Mutating a minibinder against a Listeria DUF1433 protein

The target was a DUF1433 domain-containing protein from Listeria. Its site combined a stretch of beta strands with neighboring loops and helices, and the starting design, a 91-residue minibinder, met it with two helices and nearby loops. All structures and binding outcomes described here were computed, not measured.

Target sequence: MKHLENRALFNEQKEKVTLYLKHNIPDFKTVTFTNEEFNPIGISIDGYINTDKNLSFTAGKDVKIFSCSDELDKMFKEPRKGYDEILSGLKSYED

Starting binder sequence: QEPLKKMNRQMRRSFIIILSAILKAEEEDGKPVLSPKLKSDAQELLYFAKNQNEKKKGGKPVPKEVIEVFDKVVKGEATKKELEELLKKLQ

Folding the sequences together gives this model.
Amino acid sequence: MKHLENRALFNEQKEKVTLYLKHNIPDFKTVTFTNEEFNPIGISIDGYINTDKNLSFTAGKDVKIFSCSDELDKMFKEPRKGYDEILSGLKSYED
Amino acid sequence: QEPLKKMNRQMRRSFIIILSAILKAEEEDGKPVLSPKLKSDAQELLYFAKNQNEKKKGGKPVPKEVIEVFDKVVKGEATKKELEELLKKLQ
């Protein structure tokens, strides 16, 4: 049961990562997930987009933390409409 | 100030989000009182940043100043004043 719960958790998080990529990258076409793991601090999900391994990323839970290659970073739109999403993330810390 | 704005923009976003939440926390003796959830997220962010700088070659490194300030955050040693200054430099 714990393994099935973990699989469902990662699938949910992958959907959130996909949505994040779609909304913030105008040229987004596909995502490929390459790794998923628990670590002492939380979870991480690795992948790349558009079949290009140079467009790589690592995402934390709920996409609150997102690390990526400089090549992928350049594809994100600016200024970020994600500030509304940032405010939503901040509300999750309020109670 | 200029170097902090040149770091990987997605990592910068992550720091702005978490730092903004920390600055809204209640304070004691000029230091934010972090909820367990917020502390865990700060620890995770610091882990991601160090990993990007050392192991995963993701992009432009997170500057040492940011790492050092967040290390203090995790230890409960950072003041809200120095966090406000960091946020200003990131934005």
């Amino acid at each position: 049961m714990k393994h099935l719960e973990n699989r469902a958790l990662f699938n949910e998080q992958k959907e959130k990562v996909t949505l994040y990529l779609k909304h913030n990258i105008p040229d987004f076409k596909t995502v490929t997930f390459t790794n998923e793991e628990f670590n002492p601090i939380g979870i991480s999900i690795d992948g790349y987009i558009n079949t290009d391994k140079n467009l790589s990323f690592t995402a934390g839970k709920d996409v609150k933390i997102f690390s990526c290659s400089d090549e992928l970073d350049k594809m994100f739109k600016e200024p970020r409409k994600g500030y509304d999403e940032i405010l939503s993330g901040l509300k999750s810390y309020e109670d | 100030q200029e170097p902090l704005k040149k770091m990987n923009r997605q990592m910068r976003r992550s720091f702005i989000i978490i730092l903004s939440a920390i600055l809204k926390a209640e304070e004691e003796d000029g230091k934010p009182v972090l909820s367990p959830k917020l502390k865990s997220d700060a620890q995770e962010l610091l882990y991601f940043a160090k990993n990007q700088n050392e192991k995963k070659k993701g992009g432009k490194p997170v500057p040492k100043e940011v790492i050092e300030v967040f290390d203090k955050v995790v230890k409960g040693e950072a003041t809200k004043k120095e966090l406000e200054e960091l946020l200003k430099k990131l934005q």

The binder's first helix ran past target Asp73, Phe66 and Tyr93, while its second lay against target Ile41, Ile65 and Tyr93. Each trial mutated the running best, initially the starting design, and was compared with it. Mutations always refer to the binder.

Trial 1 made Ile17Thr in the first helix, where the isoleucine only grazed target Ile86 and Leu90. Predicted affinity was essentially unchanged, and the mutation was not kept. Threonine made no lasting contact, suggesting that this position contributed little in the starting design.

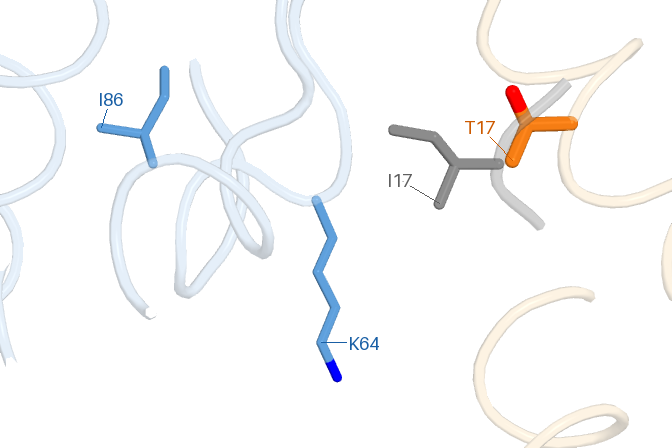
Ile17Thr is shown with target Lys64 and Ile86, with the old side chain in gray, the new one in orange and target residues in blue. Each close-up shows one of several predicted models, with close polar atoms joined by dashes; the text counts only contacts that most of the models share.

Trial 2 introduced Gly59Arg at a loop glycine that lightly touched target Cys68, Ser69 and Asp70. The result was a predicted gain, and this design became the running best. Arginine lay against target Phe57, Cys68 and Ser69 and hydrogen-bonded to target Thr58 and Ser67. Its long stem and polar tip probably engaged a strand surface that glycine, lacking a side chain, could not use.

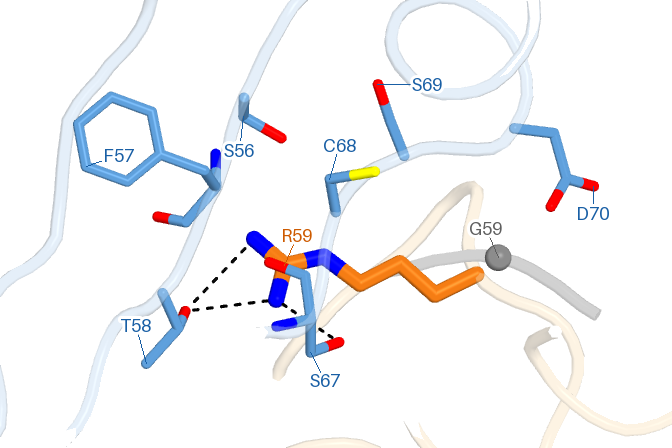
Gly59Arg is shown with target Phe57, Thr58, Ser67 and Cys68.

Trial 3 combined Ser40Phe+Lys60Gln. Binder Ser40, in the second helix, skimmed target Ile41, and the loop residue Lys60 rested on target Asp70. Expected affinity stayed about level, so neither was retained. Phenylalanine packed against target Ile41, and the glutamine's backbone hydrogen-bonded to target Asp70. Binder Gln43 lost its contact with that same isoleucine, so one interaction may simply have replaced another.

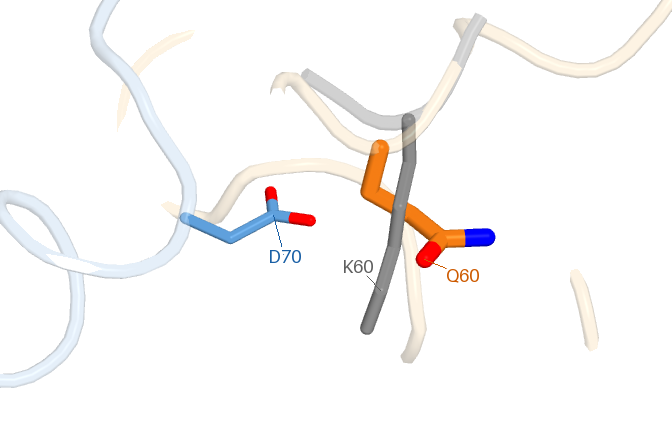
Lys60Gln is shown with target Asp70.

Trial 4 tested Gln43Leu+Tyr47Leu in the second helix. Both original residues touched target Ile41, and the tyrosine also reached target Asn39. The pair was predicted to be neutral and was set aside. Both leucines still met target Ile41, suggesting that this nonpolar contact accepted different side chains.

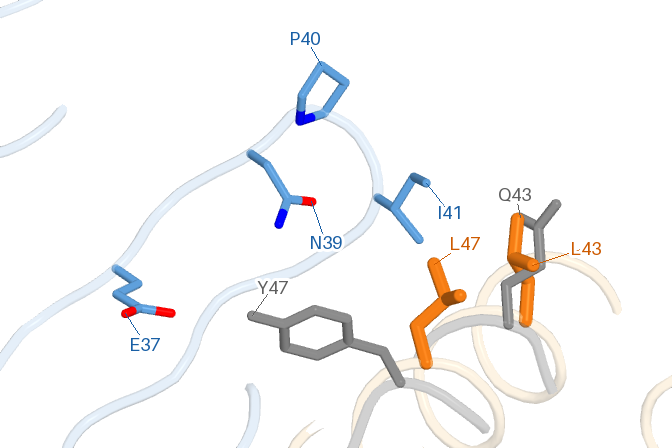
Gln43Leu+Tyr47Leu is shown with target Asn39, Pro40 and Ile41.

In trial 5, Ile17Lys+Lys60Gln replaced an isoleucine with no persistent contact and the lysine beside target Asp70. Predicted affinity hardly moved, and the running best stood. The new lysine found no stable partner and the glutamine only brushed target Asp70, consistent with both positions being peripheral in this design.

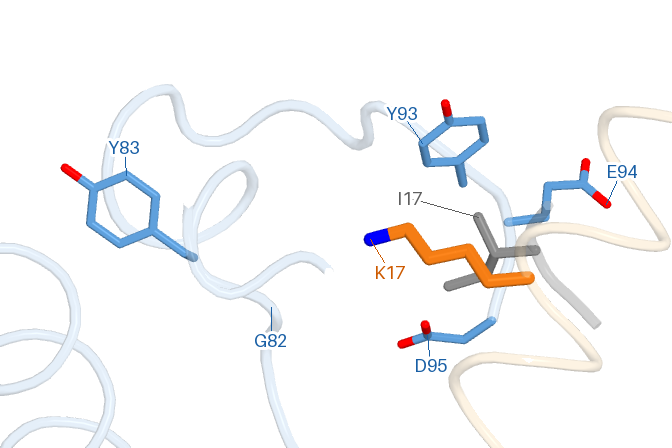
Ile17Lys is shown with target Tyr93, Glu94 and Asp95.

Trial 6 made Asn8Asp+Gln10Met. Binder Asn8, in the loop before the first helix, hydrogen-bonded to the backbone of target Cys68. Binder Gln10, within that helix, touched target Phe66 and hydrogen-bonded to target Asp73. Together the mutations were expected to enhance affinity, and both entered the running best. Aspartate kept the backbone bond and added contact with target Ser67, while methionine settled against target Phe66 and Phe76. A nonpolar side chain plausibly suited those aromatic rings, although this trial could not divide the credit.

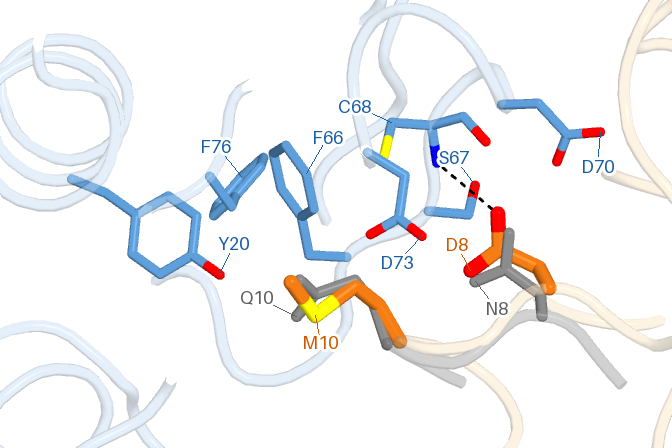
Asn8Asp+Gln10Met is shown with target Phe66, Ser67, Cys68 and Phe76.

Trial 7 reversed a charge with Lys37Glu, at a second-helix lysine that hydrogen-bonded to target Ser92 and Tyr93. A predicted loss followed, and lysine stayed. Glutamate made no lasting contact, and the salt bridge from binder Glu44 to target Lys64 also disappeared. The likely problem was that a carboxylate cannot donate hydrogen bonds as lysine does.

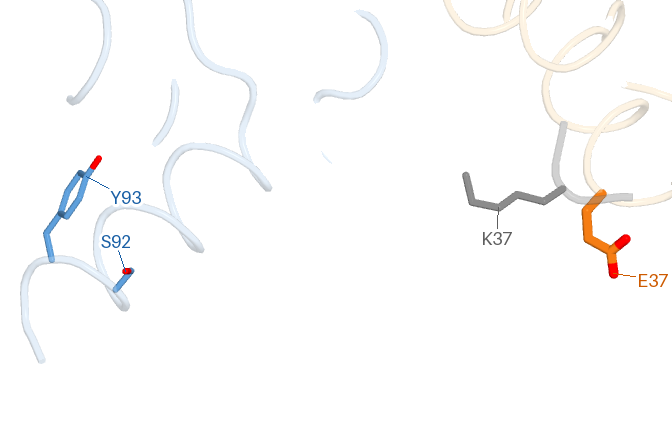
Lys37Glu is shown with target Ser92 and Tyr93.

Trial 8 placed Arg13Val+Ile17Val in the first helix. In the running best, binder Arg13 formed salt bridges with target Asp84 and Glu94, and binder Ile17 now packed against target Leu90, Tyr93 and Glu94. The pair was expected to reduce affinity and was dropped. Neither valine held a contact with the target. Lost charge pairing, shorter reach and valine's modest helix preference could each have contributed.

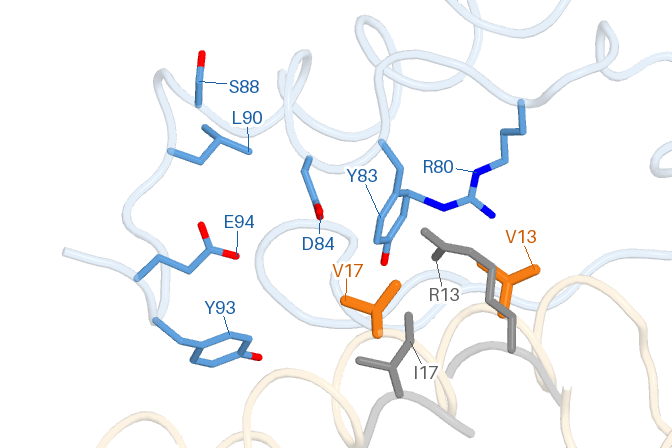
Arg13Val+Ile17Val is shown with target Asp84, Leu90, Tyr93 and Glu94.

Trial 9 tested Asp8Gly+Phe48Tyr. The aspartate contacted target Ser67 and Cys68, while the second-helix phenylalanine covered target Thr58 through Gly60 and Ile65 through Ser67. The predicted loss was large, and both were discarded. Glycine gave up the aspartate's contacts. Tyrosine hydrogen-bonded to the backbone of target Ile43 and touched target Ser44, but left target Ala59, Phe66 and Ser67. A shifted ring, a looser loop or both may have been responsible.

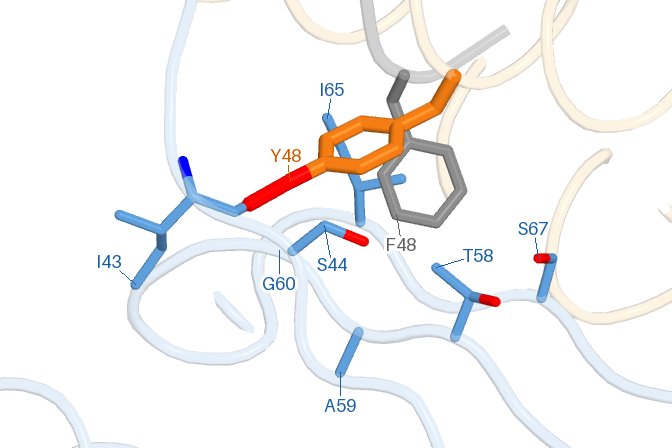
Phe48Tyr is shown with target Ile43, Ser44, Thr58 and Ile65.

In trial 10, Lys37His+Lys60Val changed the lysine bonded to target Ser92 and Tyr93 and the one now salt-bridged to target Asp70. This brought a predicted loss, leaving the running best in place. Histidine merely grazed target Lys64, and valine had no steady partner. Both shorter side chains surrendered polar interactions, so either could have carried the cost.

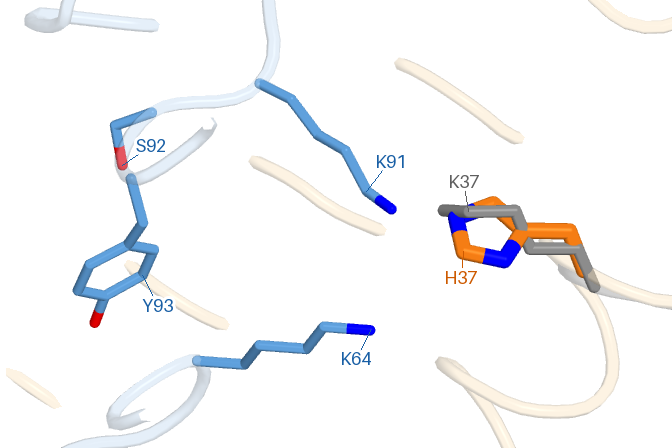
Lys37His is shown with target Lys64, Ser92 and Tyr93.

Trial 11 made Arg13Tyr alone, replacing the arginine paired with target Asp84 and Glu94. It was expected to reduce affinity and was not kept. Tyrosine established no stable contact. With no second mutation involved, this supported the idea that the acidic patch favored a long, positively charged partner, which neither tyrosine nor valine supplied.

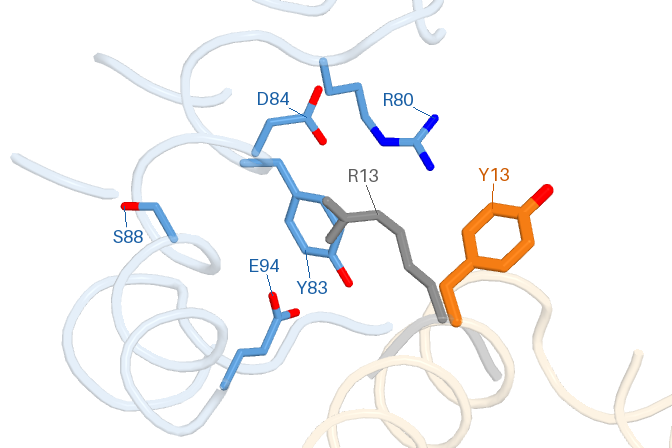
Arg13Tyr is shown with target Asp84 and Glu94.

Trial 12 combined Ala21Leu+Arg59Ser. The first-helix alanine sat against target Tyr93, while the arginine hydrogen-bonded to target Ser56, Thr58, Ser67 and the Phe57 backbone. A large predicted loss ruled the pair out. Leucine still touched target Tyr93, but serine scarcely reached target Ser67 and Cys68, and binder Lys56 lost its salt bridge to target Asp46. Removal of the arginine network was a likely cause, though leucine's bulk may also have mattered.

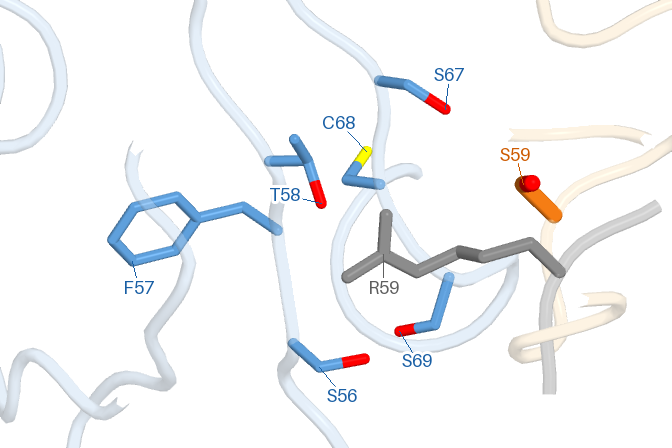
Arg59Ser is shown with target Ser56, Phe57, Thr58 and Ser67.

Trial 13 introduced Arg9Met+Arg59Ile, replacing a first-helix arginine salt-bridged to target Asp73 and the loop arginine bonded across the target strands. The outcome was a predicted loss, and both arginines remained. Methionine only skimmed target Asp73 and Arg80. Isoleucine packed against target Phe57, Ser67 and Cys68 without hydrogen bonds. Nonpolar contact apparently could not replace the polar interactions that the pair gave up.

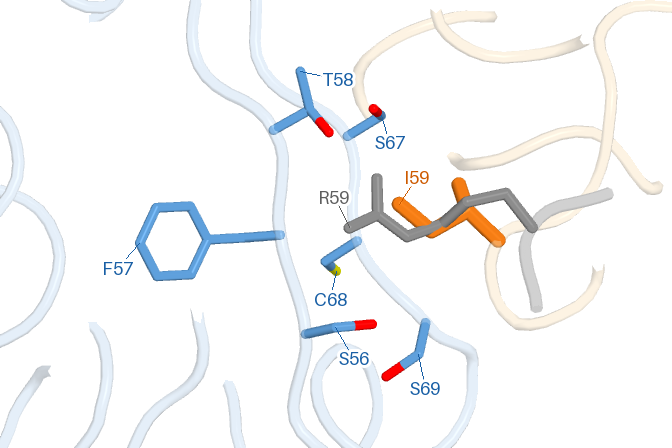
Arg59Ile is shown with target Phe57, Ser67 and Cys68.

Trial 14 made Ala21Tyr+Lys37Glu, where the alanine packed against target Tyr93 and the lysine hydrogen-bonded to it and to target Ser92. The combination was expected to reduce affinity and was set aside. The new tyrosine only brushed target Leu90, and glutamate again found no partner. Since Lys37Glu alone had given a predicted loss, the tyrosine's own effect remained uncertain.

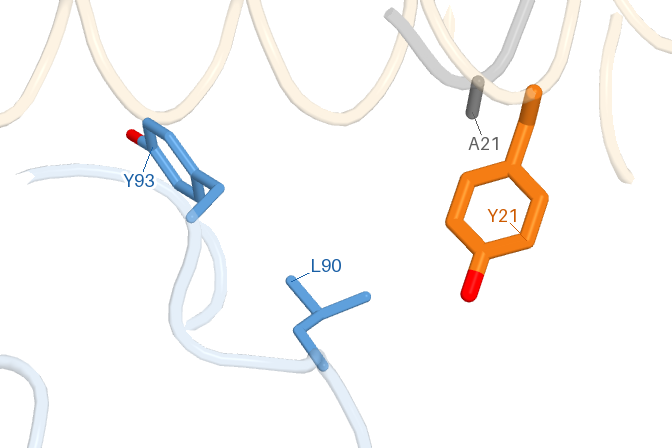
Ala21Tyr is shown with target Leu90 and Tyr93.

Trial 15 tested Lys37Arg at the same lysine, the partner of target Ser92 and Tyr93. There was no appreciable predicted change, and lysine was retained. Arginine hydrogen-bonded to target Ser92 and lay against target Tyr93. Set beside glutamate and histidine, this suggested that the position suited a long, positively charged hydrogen-bond donor.

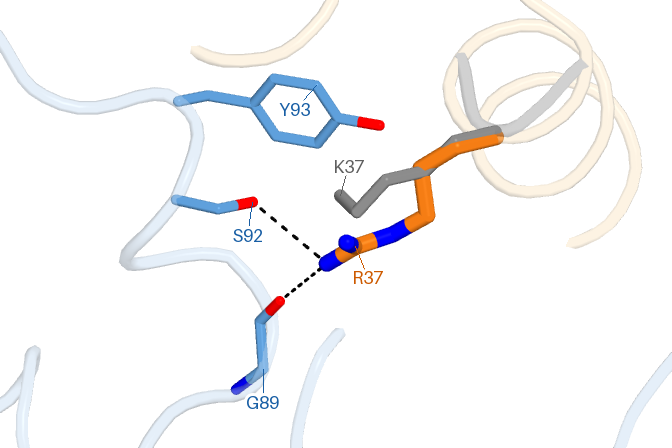
Lys37Arg is shown with target Gly89, Ser92 and Tyr93.

Trial 16 combined Met10Phe+Gln43Met. The original methionine rested on target Phe66 and Phe76, while the glutamine made only glancing contact with target Ile41. A predicted gain made this the running best. Phenylalanine kept the aromatic neighbors and extended to target Cys68 and Asp73, whereas binder Met43 remained marginal. The contacts pointed to fuller packing by the ring, although neither mutation was tested alone.

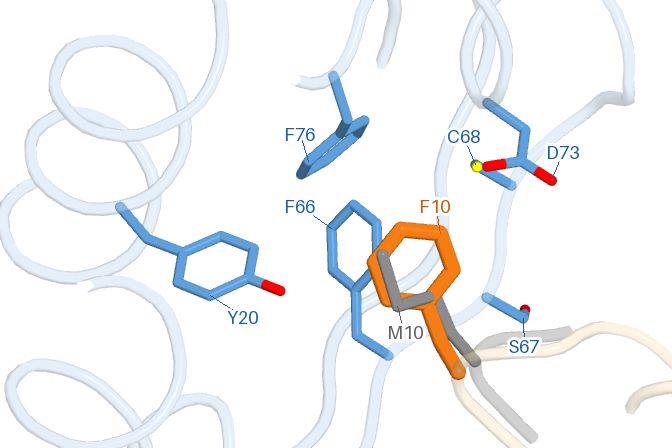
Met10Phe is shown with target Phe66, Cys68, Asp73 and Phe76.

Trial 17 restored two starting residues with Asp8Asn+Phe10Gln. The aspartate had touched target Ser67 and Cys68, and the phenylalanine had occupied the patch around target Phe66 and Phe76. This was expected to reduce affinity greatly and was rejected. Asparagine kept the backbone bond to target Cys68 but left target Ser67. Glutamine still touched the rings and hydrogen-bonded to target Tyr20 and Asp73, while binder Glu44 and Lys60 lost their salt bridges. The new hydrogen bonds apparently did not repay the lost packing and charge pairing.

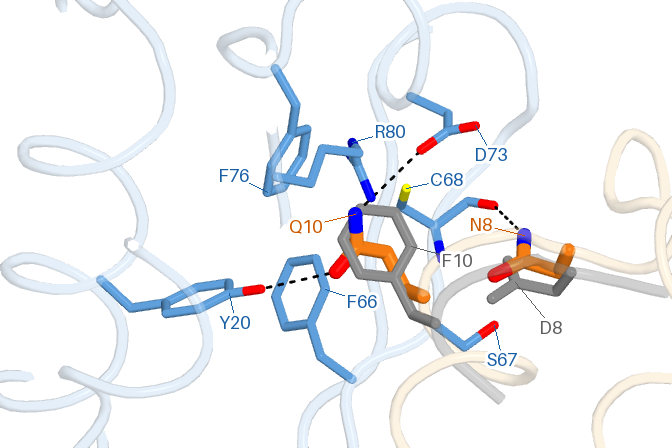
Asp8Asn+Phe10Gln is shown with target Tyr20, Phe66, Ser67, Asp73 and Phe76.

In trial 18, Phe10Gln+Asp29Asn changed the same phenylalanine beside the target's rings, along with a loop aspartate that had no lasting target contact. The result was a predicted loss, and neither was kept. Glutamine again bonded to target Tyr20 and Asp73 but packed only against target Phe66. Binder Asn29 stayed unengaged, making position 10 the likelier cause. The larger loss in trial 17 hinted that binder Asp8 also helped.

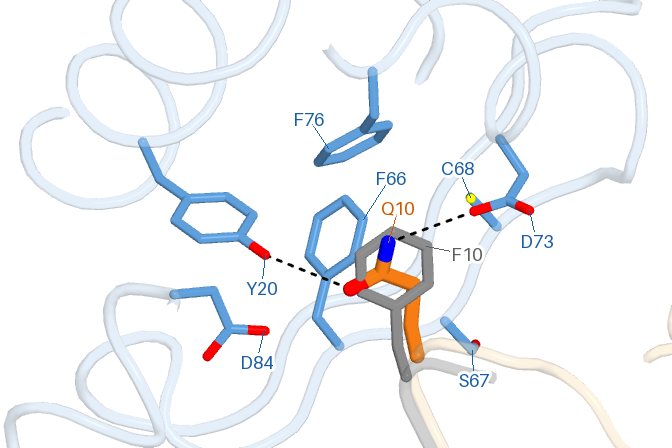
Phe10Gln is shown with target Tyr20, Phe66 and Asp73.

Trial 19 made Tyr47Gln+Gly58Asn. The tyrosine lay against target Asn39 and Ile41, and the loop glycine had no steady partner. Expected affinity was about the same, so the running best stood. Glutamine still touched target Ile41 and asparagine hydrogen-bonded to target Ser56, but binder Ser14 lost its bond to the backbone of target Lys64. Such exchanges may have canceled out.

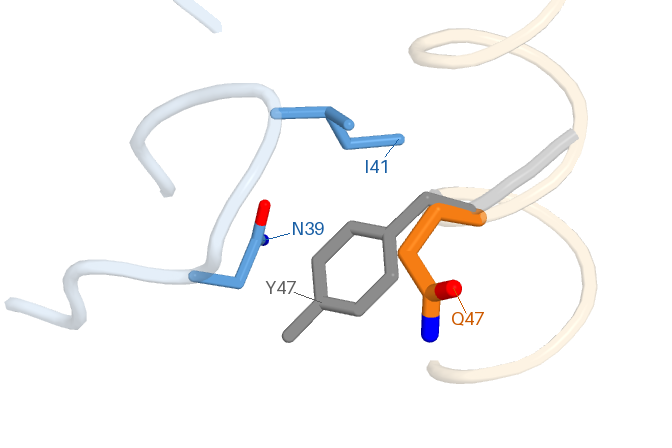
Tyr47Gln is shown with target Asn39 and Ile41.

The overall best was the design from trial 16, carrying Asn8Asp+Gln10Phe+Gln43Met+Gly59Arg. It showed a large predicted gain over the start, and its interface was modeled with confidence.

Final binder sequence: QEPLKKMDRFMRRSFIIILSAILKAEEEDGKPVLSPKLKSDAMELLYFAKNQNEKKKGRKPVPKEVIEVFDKVVKGEATKKELEELLKKLQ

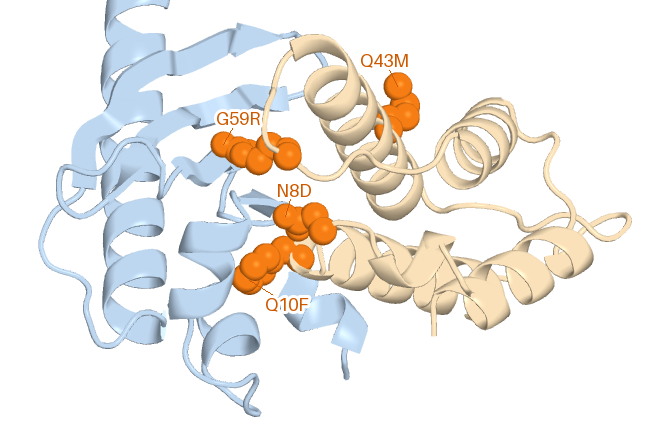
The final complex is shown with the target in pale blue, the binder in pale orange and the side chains that differ from the start as orange spheres.

The predictions favored long, positively charged side chains at three binder positions, each supported by a single mutation: arginine at 59 across the target strands, arginine at 13 beside target Asp84 and Glu94, and lysine or arginine at 37 beside target Ser92 and Tyr93. Paired mutations suggested phenylalanine at 10 against target Phe66 and Phe76, aspartate at 8 beside target Ser67 and Cys68, and, less certainly, phenylalanine at 48 over target Ile65. Binder Ile18, Leu38 and Asp41 also surrounded target Tyr93 but were never varied, while binder positions 40, 43 and 47 tolerated the substitutions tried.

The predictions disfavored glutamate at binder position 37, the uncharged replacements tried at 13 and 59, a return to glutamine at 10, and glycine at 8 combined with tyrosine at 48. An added hydrogen bond did not by itself ensure a predicted gain. The favored binder covered the target's aromatic patch with a nonpolar ring and reached its polar and acidic surfaces with long, charged side chains.